# Mutations in a minibinder against a Streptomycetaceae phospholipase

The target was a phospholipase from Streptomycetaceae.

Target sequence: MPRVTTPDHHTQDPHQHEHLPLPVPSHKGSVVLDIGAGNGALVIHANAVDDGLEIHISPAGRDEQRTHAAVRPRHLPDRTLFAAVITPLPAGSYTVWHQHGARHGTTVINDGQVSDYQWT

Starting binder sequence: GRIPLPNAYGYEAEVRAYSDSFFQVIVFDGDRQLKNLIFMFDEPVTLDELLDSVERWVRRWRAQ

Folding the sequences together gives this model.
Amino acid sequence: MPRVTTPDHHTQDPHQHEHLPLPVPSHKGSVVLDIGAGNGALVIHANAVDDGLEIHISPAGRDEQRTHAAVRPRHLPDRTLFAAVITPLPAGSYTVWHQHGARHGTTVINDGQVSDYQWT
Amino acid sequence: GRIPLPNAYGYEAEVRAYSDSFFQVIVFDGDRQLKNLIFMFDEPVTLDELLDSVERWVRRWRAQ
Repeated sequence: MPRVTTPDHHTQDPHQHEHLPLPVPSHKGSVVLDIGAGNGALVIHANAVDDGLEIHISPAGRDEQRTHAAVRPRHLPDRTLFAAVITPLPAGSYTVWHQHGARHGTTVINDGQVSDYQWT
Repeated sequence: GRIPLPNAYGYEAEVRAYSDSFFQVIVFDGDRQLKNLIFMFDEPVTLDELLDSVERWVRRWRAQ
């Protein structure tokens, strides 16, 4: 599986290859996920006041199996949105948690889809 | 709308931007959906940079 992801943007890339500095425009670092092989994505929509809030989720019935993402500004050409993005997520039902462990709600992740969830 | 991918077998893409670094890209061959992809970048990208990345991914995928 040597091709899961190109080297990340972080510092200590152990590239063995010498590039001449003719700029191919960097191939800015990316992760590419083929959703639809049993996984989807969740976008949790929030507001500017929520910037930096860590939102946790877990599969329904498995409250201890948490993953999380922070609400961050998402800049578009004509507006800024505030959202947390979690992907990949196996298809299934999930509990969305408040920061201190109270249940906020539930959501369903569908194979091959981006699900939208309203924090407010 | 659909955007041509001239360097990727004549396929087309639909792009949904969630941010300047996070995109859903659906790749089509005519009416047939081939792939549903999430592209996440370490830094902001332009549409042209995104599409270049999409084409490179498609070429690698098809070469397998």

All structures and binding outcomes described here were computed rather than measured.

## K35H+I38Y

The predicted effect of K35H+I38Y was to weaken binding greatly. Binder K35 had formed a salt bridge with target D34, while binder I38 had shared a backbone hydrogen bond with target L33 and rested against target I35. The variant could not be placed reliably on the target. Lost charge, added bulk or both may have been responsible.

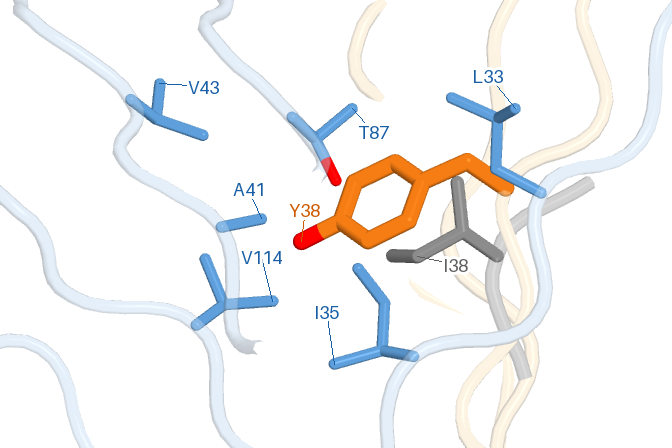
I38Y is shown with the old side chain in gray, the new one in orange, and target L33, I35, A41, V43, T87 and V114 in blue. Throughout, dashed lines are the polar contacts of just the one model drawn; only those that persist from model to model count as bonds in the text.

## I38W

I38W seemed, in the predictions, to hurt binding. The contacts of binder I38 with target L33 and I35 again gave way to an uncertain binding mode. A large ring may fit poorly where the backbones pair.

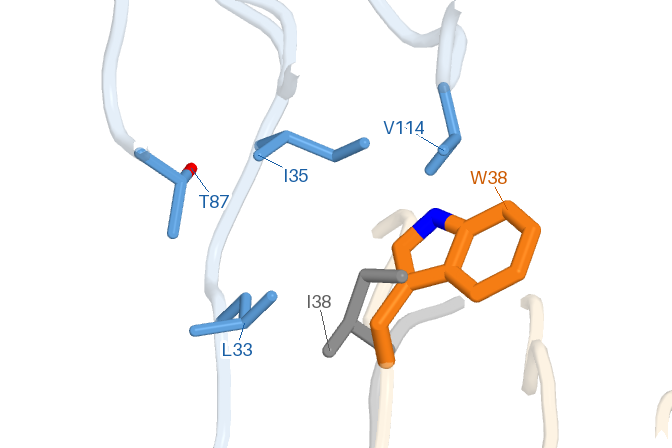
I38W is shown with target L33, I35, T87 and V114.

## D20N

The D20N variant was predicted to be about as able to bind as the starting design, which remained the running best. Binder D20, in a loop, had touched target H75 and hydrogen-bonded to its backbone, whereas asparagine only grazed target L76. Neither that bond nor the negative charge appeared essential.

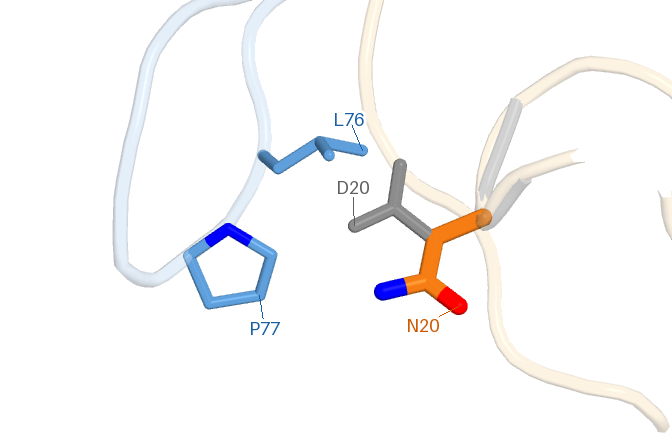
D20N is shown near target L76 and P77, with the old binder overlaid on the new pose.

## Q24H

Carrying Q24H, the binder was expected to attach more firmly, and this variant became the running best. In the binder's second strand, both side chains lay against target V114, but the flat histidine ring may cover valine better than flexible glutamine. Elsewhere, binder N36 gained packing against target G112, and binder M40 left target T87.

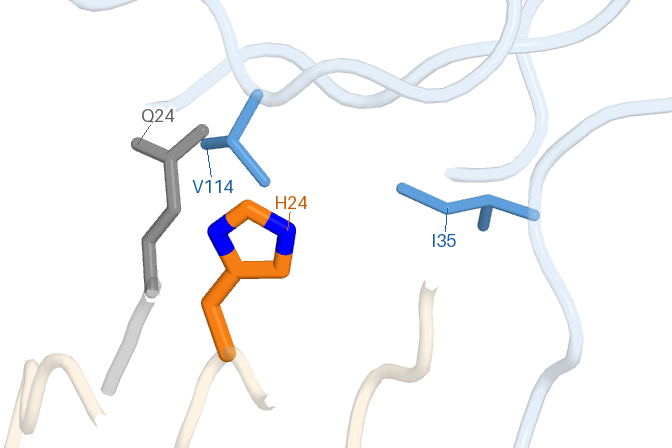
Q24H is shown with target I35 and V114.

## E43Y+R62A

E43Y+R62A probably tightened binding, by the computed comparison, and both mutations were carried forward. Binder loop residue 43 touched target K28 before and after, while helix residue 62 had no lasting target contact in either form. The binder shifted, and its P44, V45 and E49 lost contacts with target K28. These changes did not explain the gain.

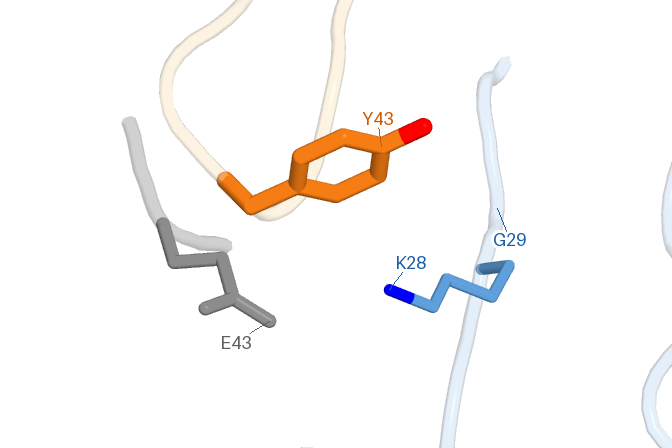
E43Y is shown with target K28 and G29.

## Y18I

Y18I was expected to strengthen the complex and joined the running best. In the binder's first strand, tyrosine had reached target V43 and V114. Isoleucine touched only V43, while binder F22 gained contact with target T87. A compact hydrophobic residue may have let its neighbors settle better on this valine-rich surface.

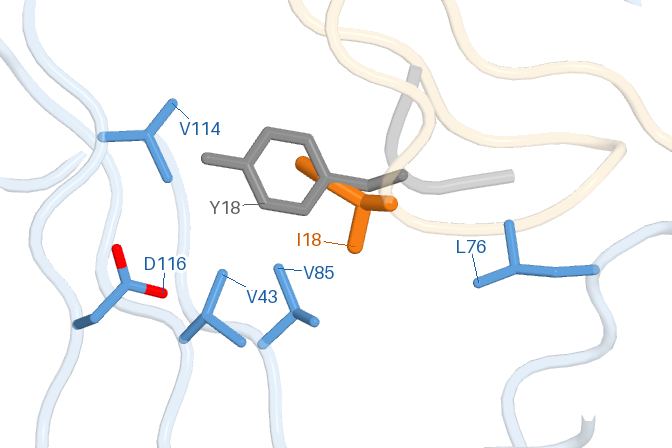
Y18I is shown with target V43, L76, V85, V114 and D116.

## Y43E

What the reversion Y43E did to predicted binding was leave it about as it was, so Y43 stayed. This binder tyrosine had by now only brushed target K28 and G29. Glutamate lay against K28 and restored its contacts with binder P44 and V45. Tyrosine thus seemed dispensable, hinting that R62A had contributed to the earlier gain.

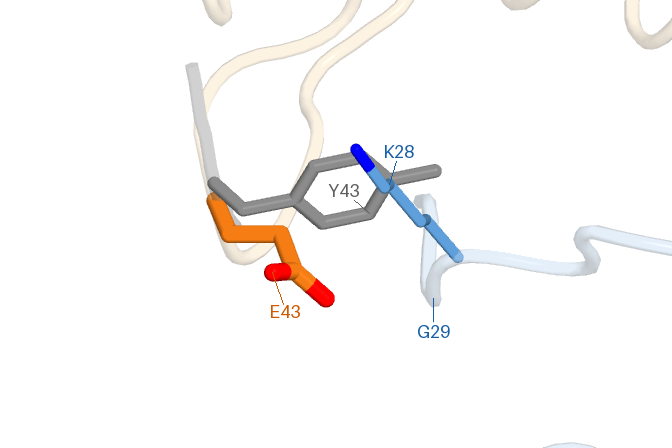
Y43E is shown with target K28 and G29.

## H24N+F39I

H24N+F39I appeared to hurt modelled binding severely. Binder residues 24 and 39 still met target V114 and V32, respectively, but binder I18, F22 and N36 lost packing against target V43, T87 and G112. Replacing rings with smaller side chains may have loosened the fit, although neither mutation was tested alone.

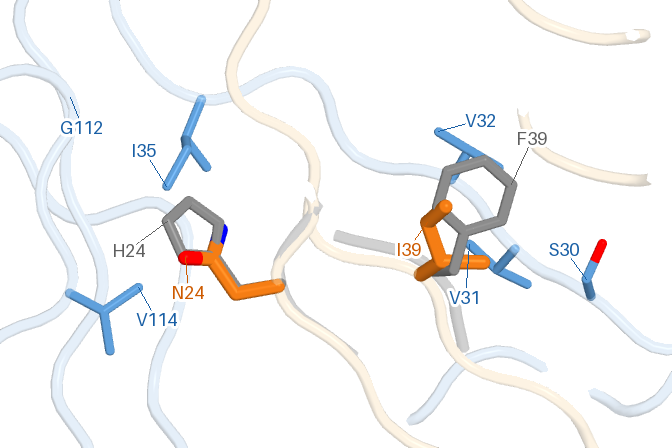
H24N+F39I is shown with target S30, V31, V32, I35, G112 and V114.

## I18Y+F22Y

The I18Y+F22Y variant was predicted to be far less able to bind. Binder Y18 regained target V114, but binder residue 22, in the second strand, lost target T87 while keeping V85. Binder D20 also stopped packing against target H75. Undoing Y18I plausibly accounted for some of the loss, and the role of the new hydroxyl at position 22 remained unresolved.

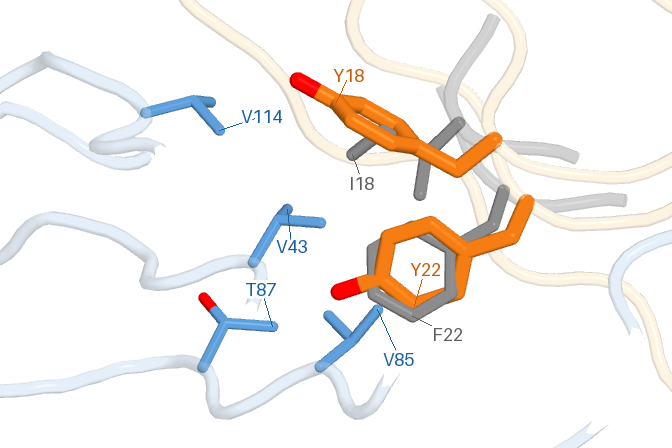
I18Y+F22Y is shown with target V43, V85, T87 and V114.

## S19A

With S19A, the binder was expected to attach less firmly. Serine and alanine in its first strand both lay against target R74, so the contacts offered no clear explanation. A hydroxyl may simply suit the surroundings of a charged arginine better.

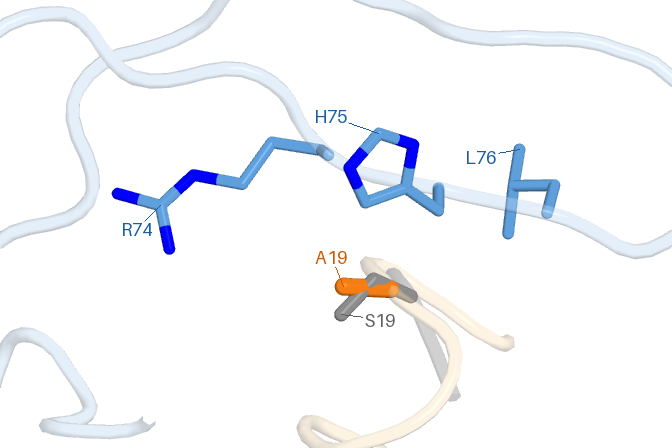
S19A is shown with target R74, H75 and L76.

## N36R+L37N

N36R+L37N probably left the binder holding far less tightly, according to the predictions. In its third strand, residue 36 lost backbone pairing with target I35 and bonded to the backbone of target G112 instead. Binder N37 kept leucine's contacts with target V32 and D34 and added hydrogen bonds to the target backbone, but binder K35 lost its salt bridge. The new bonds apparently could not offset disturbed pairing and a polar group beside valine.

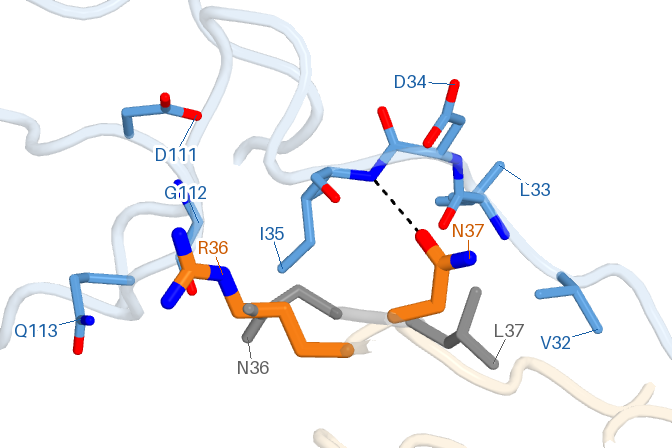
N36R+L37N is shown with target V32, L33, D34, I35 and G112.

## F22R+D42Y

F22R+D42Y was expected to weaken the complex greatly. Binder residue 22 abandoned target V85 and T87 for V114 and a salt bridge with D116. In a binder loop, Y42 kept aspartate's backbone bond to target G29 and also reached target R74 and V85. The binder shifted, and its R16, I18 and S19 lost their partners. R22 may have competed with binder R16 for target D116.

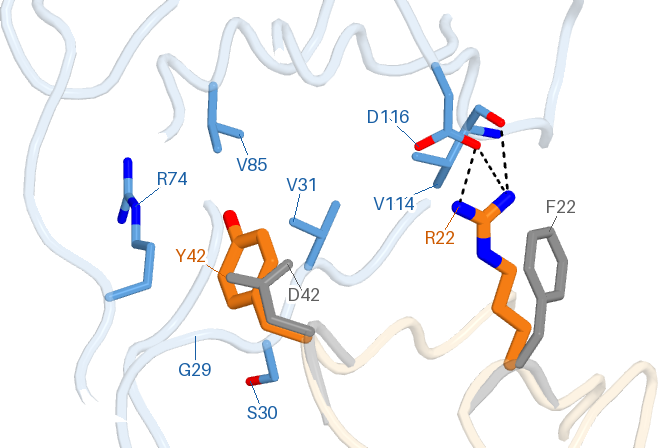
F22R+D42Y is shown with target G29, R74, V85, V114 and D116, with the old binder overlaid on the new pose.

## F39W

The computed effect of F39W was to weaken binding. In the binder's third strand, tryptophan retained phenylalanine's contact with target V32 and added a hydrogen bond to target S30. The contacts did not account for the loss, though the larger ring may have fitted less comfortably.

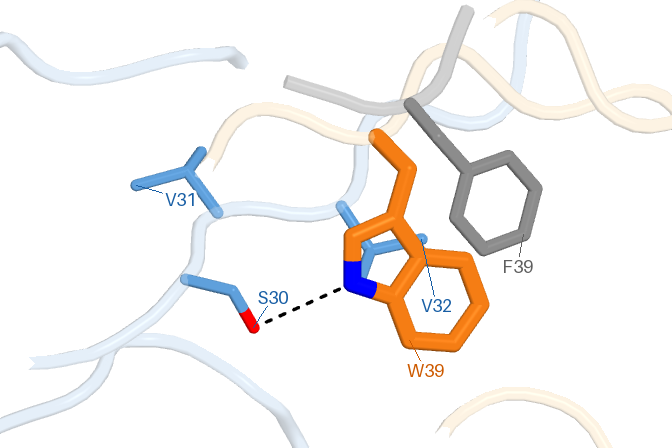
F39W is shown with target S30, V31 and V32.

## F22L+N36T

F22L+N36T seemed to help predicted binding, and both mutations entered the running best. Binder L22 kept target V85 but released T87, which binder I38 now touched. Binder T36 preserved the backbone bond to target I35 and the contact with G112, and also packed against I35. Threonine's branched side chain favors strands and may have steadied the pairing.

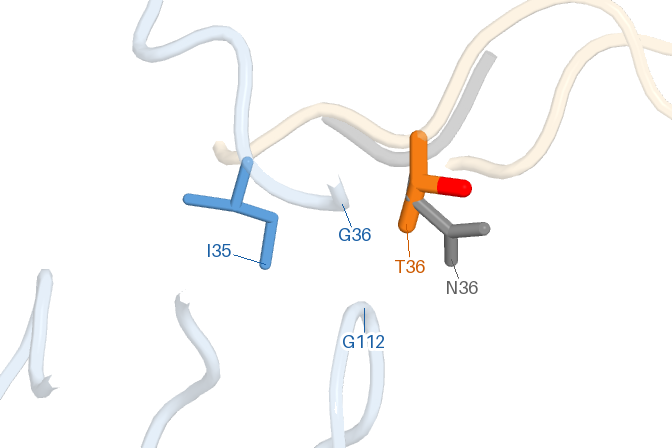
N36T is shown with target I35, G36 and G112.

## D20I+H24Y

The D20I+H24Y variant was computed to be much less able to bind. Binder I20 kept the backbone bond to target H75, but its packing moved to L76 and P77. Binder Y24 still met target V114 but lacked the hydrogen bond that histidine now made to the backbone of target G112. The binder shifted, drawing its I18 and L22 off target V43 and V85, perhaps because tyrosine needed more room.

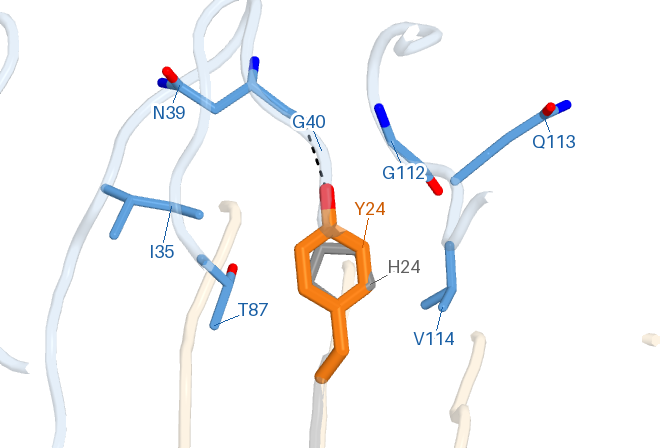
H24Y is shown with target I35, T87, G112 and V114, with the old binder overlaid on the new pose.

## R16D+I18K

Carrying R16D+I18K, the binder was expected to attach far less firmly. Its first strand had supplied a salt bridge from R16 to target D116 and a hydrophobic contact from I18 to target V43. No dependable arrangement emerged for the variant. Repulsion between aspartates and a charge against valine were both plausible causes.

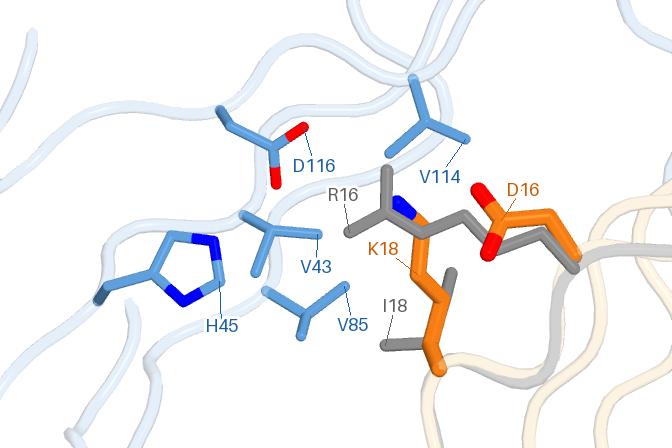
R16D+I18K is shown with target V43, H45, V85, V114 and D116, with the variant overlaid on the earlier pose.

## T36N

The reversion T36N probably made binding much looser, as modelled. Asparagine kept the backbone bond and packing with target I35, yet the binder shifted. Its H24 lost the bond to target G112, and its I38 lost packing against target L33 and T87. This isolated threonine's value alongside binder L22 and suggested that it helped position neighboring residues.

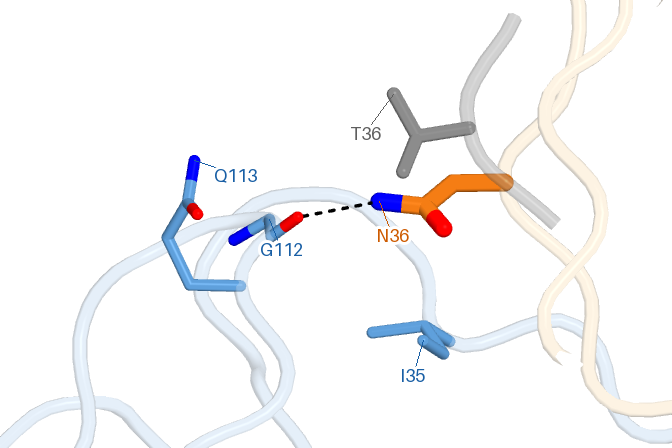
T36N is shown with target I35, G112 and Q113.

## R16F+F41N

R16F+F41N was expected to weaken the complex substantially. Binder residue 16 lost its salt bridge to target D116 and found no stable replacement. In the third strand, binder F41 had rested on target S30, whereas asparagine only skimmed G29 and S30. Either loss could have driven the accompanying shift, which separated binder I18 from target V43.

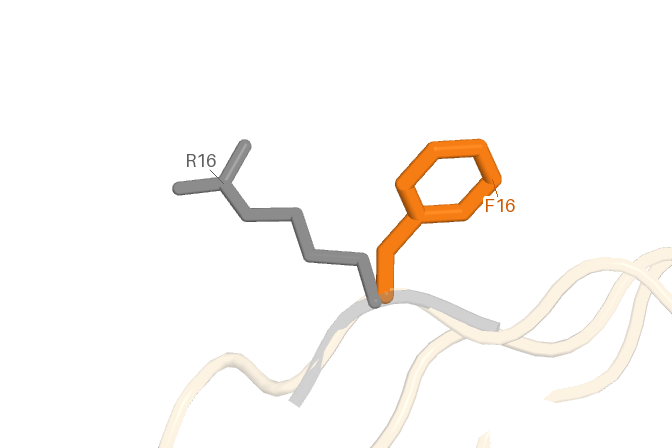
R16F is shown with the old binder overlaid on the new pose and no target residue near enough to draw.

## The final design and what the target favors

The best design overall was Y18I+F22L+Q24H+N36T+E43Y+R62A. It had a confidently modelled interface and was predicted to bind far better than the starting design.

Final binder sequence: GRIPLPNAYGYEAEVRAISDSLFHVIVFDGDRQLKTLIFMFDYPVTLDELLDSVERWVRRWAAQ

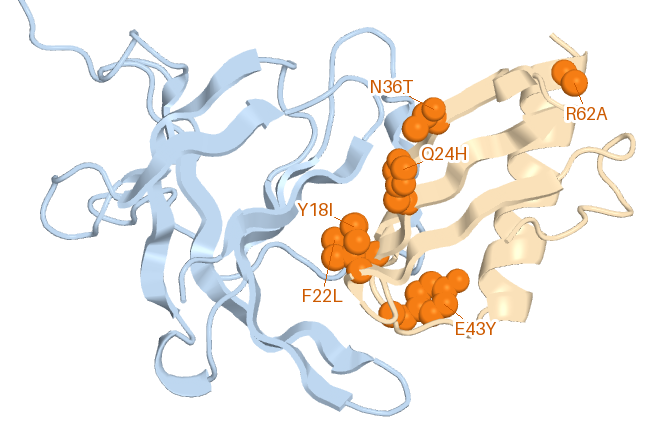
The final complex is shown with the target in pale blue, the binder in pale orange and the mutated side chains as orange spheres.

The predictions favored a binder that paired with the target's strand, joining the backbones of binder residues 36, 38, 40 and 42 to target I35, L33, V31 and G29. Along this stretch of the binder, they preferred threonine to asparagine at 36, isoleucine to large rings at 38, and phenylalanine to tryptophan at 39, with hydrophobic L37 retained beside target V32.

Nearby, they favored compact hydrophobic residues at binder positions 18 and 22 against target V43 and V85, although L22 was never shown to help alone. Histidine suited binder position 24 beside target V114, and serine suited position 19 beside target R74. Positive charges at binder positions 16 and 35 complemented target D116 and D34, on evidence from paired mutations only. Binder loop positions 20 and 43 tolerated some change.

The predictions argued against oversized rings along the paired strand, charged residues facing hydrophobic patches, and extra hydrogen bonds gained at the expense of the existing fit.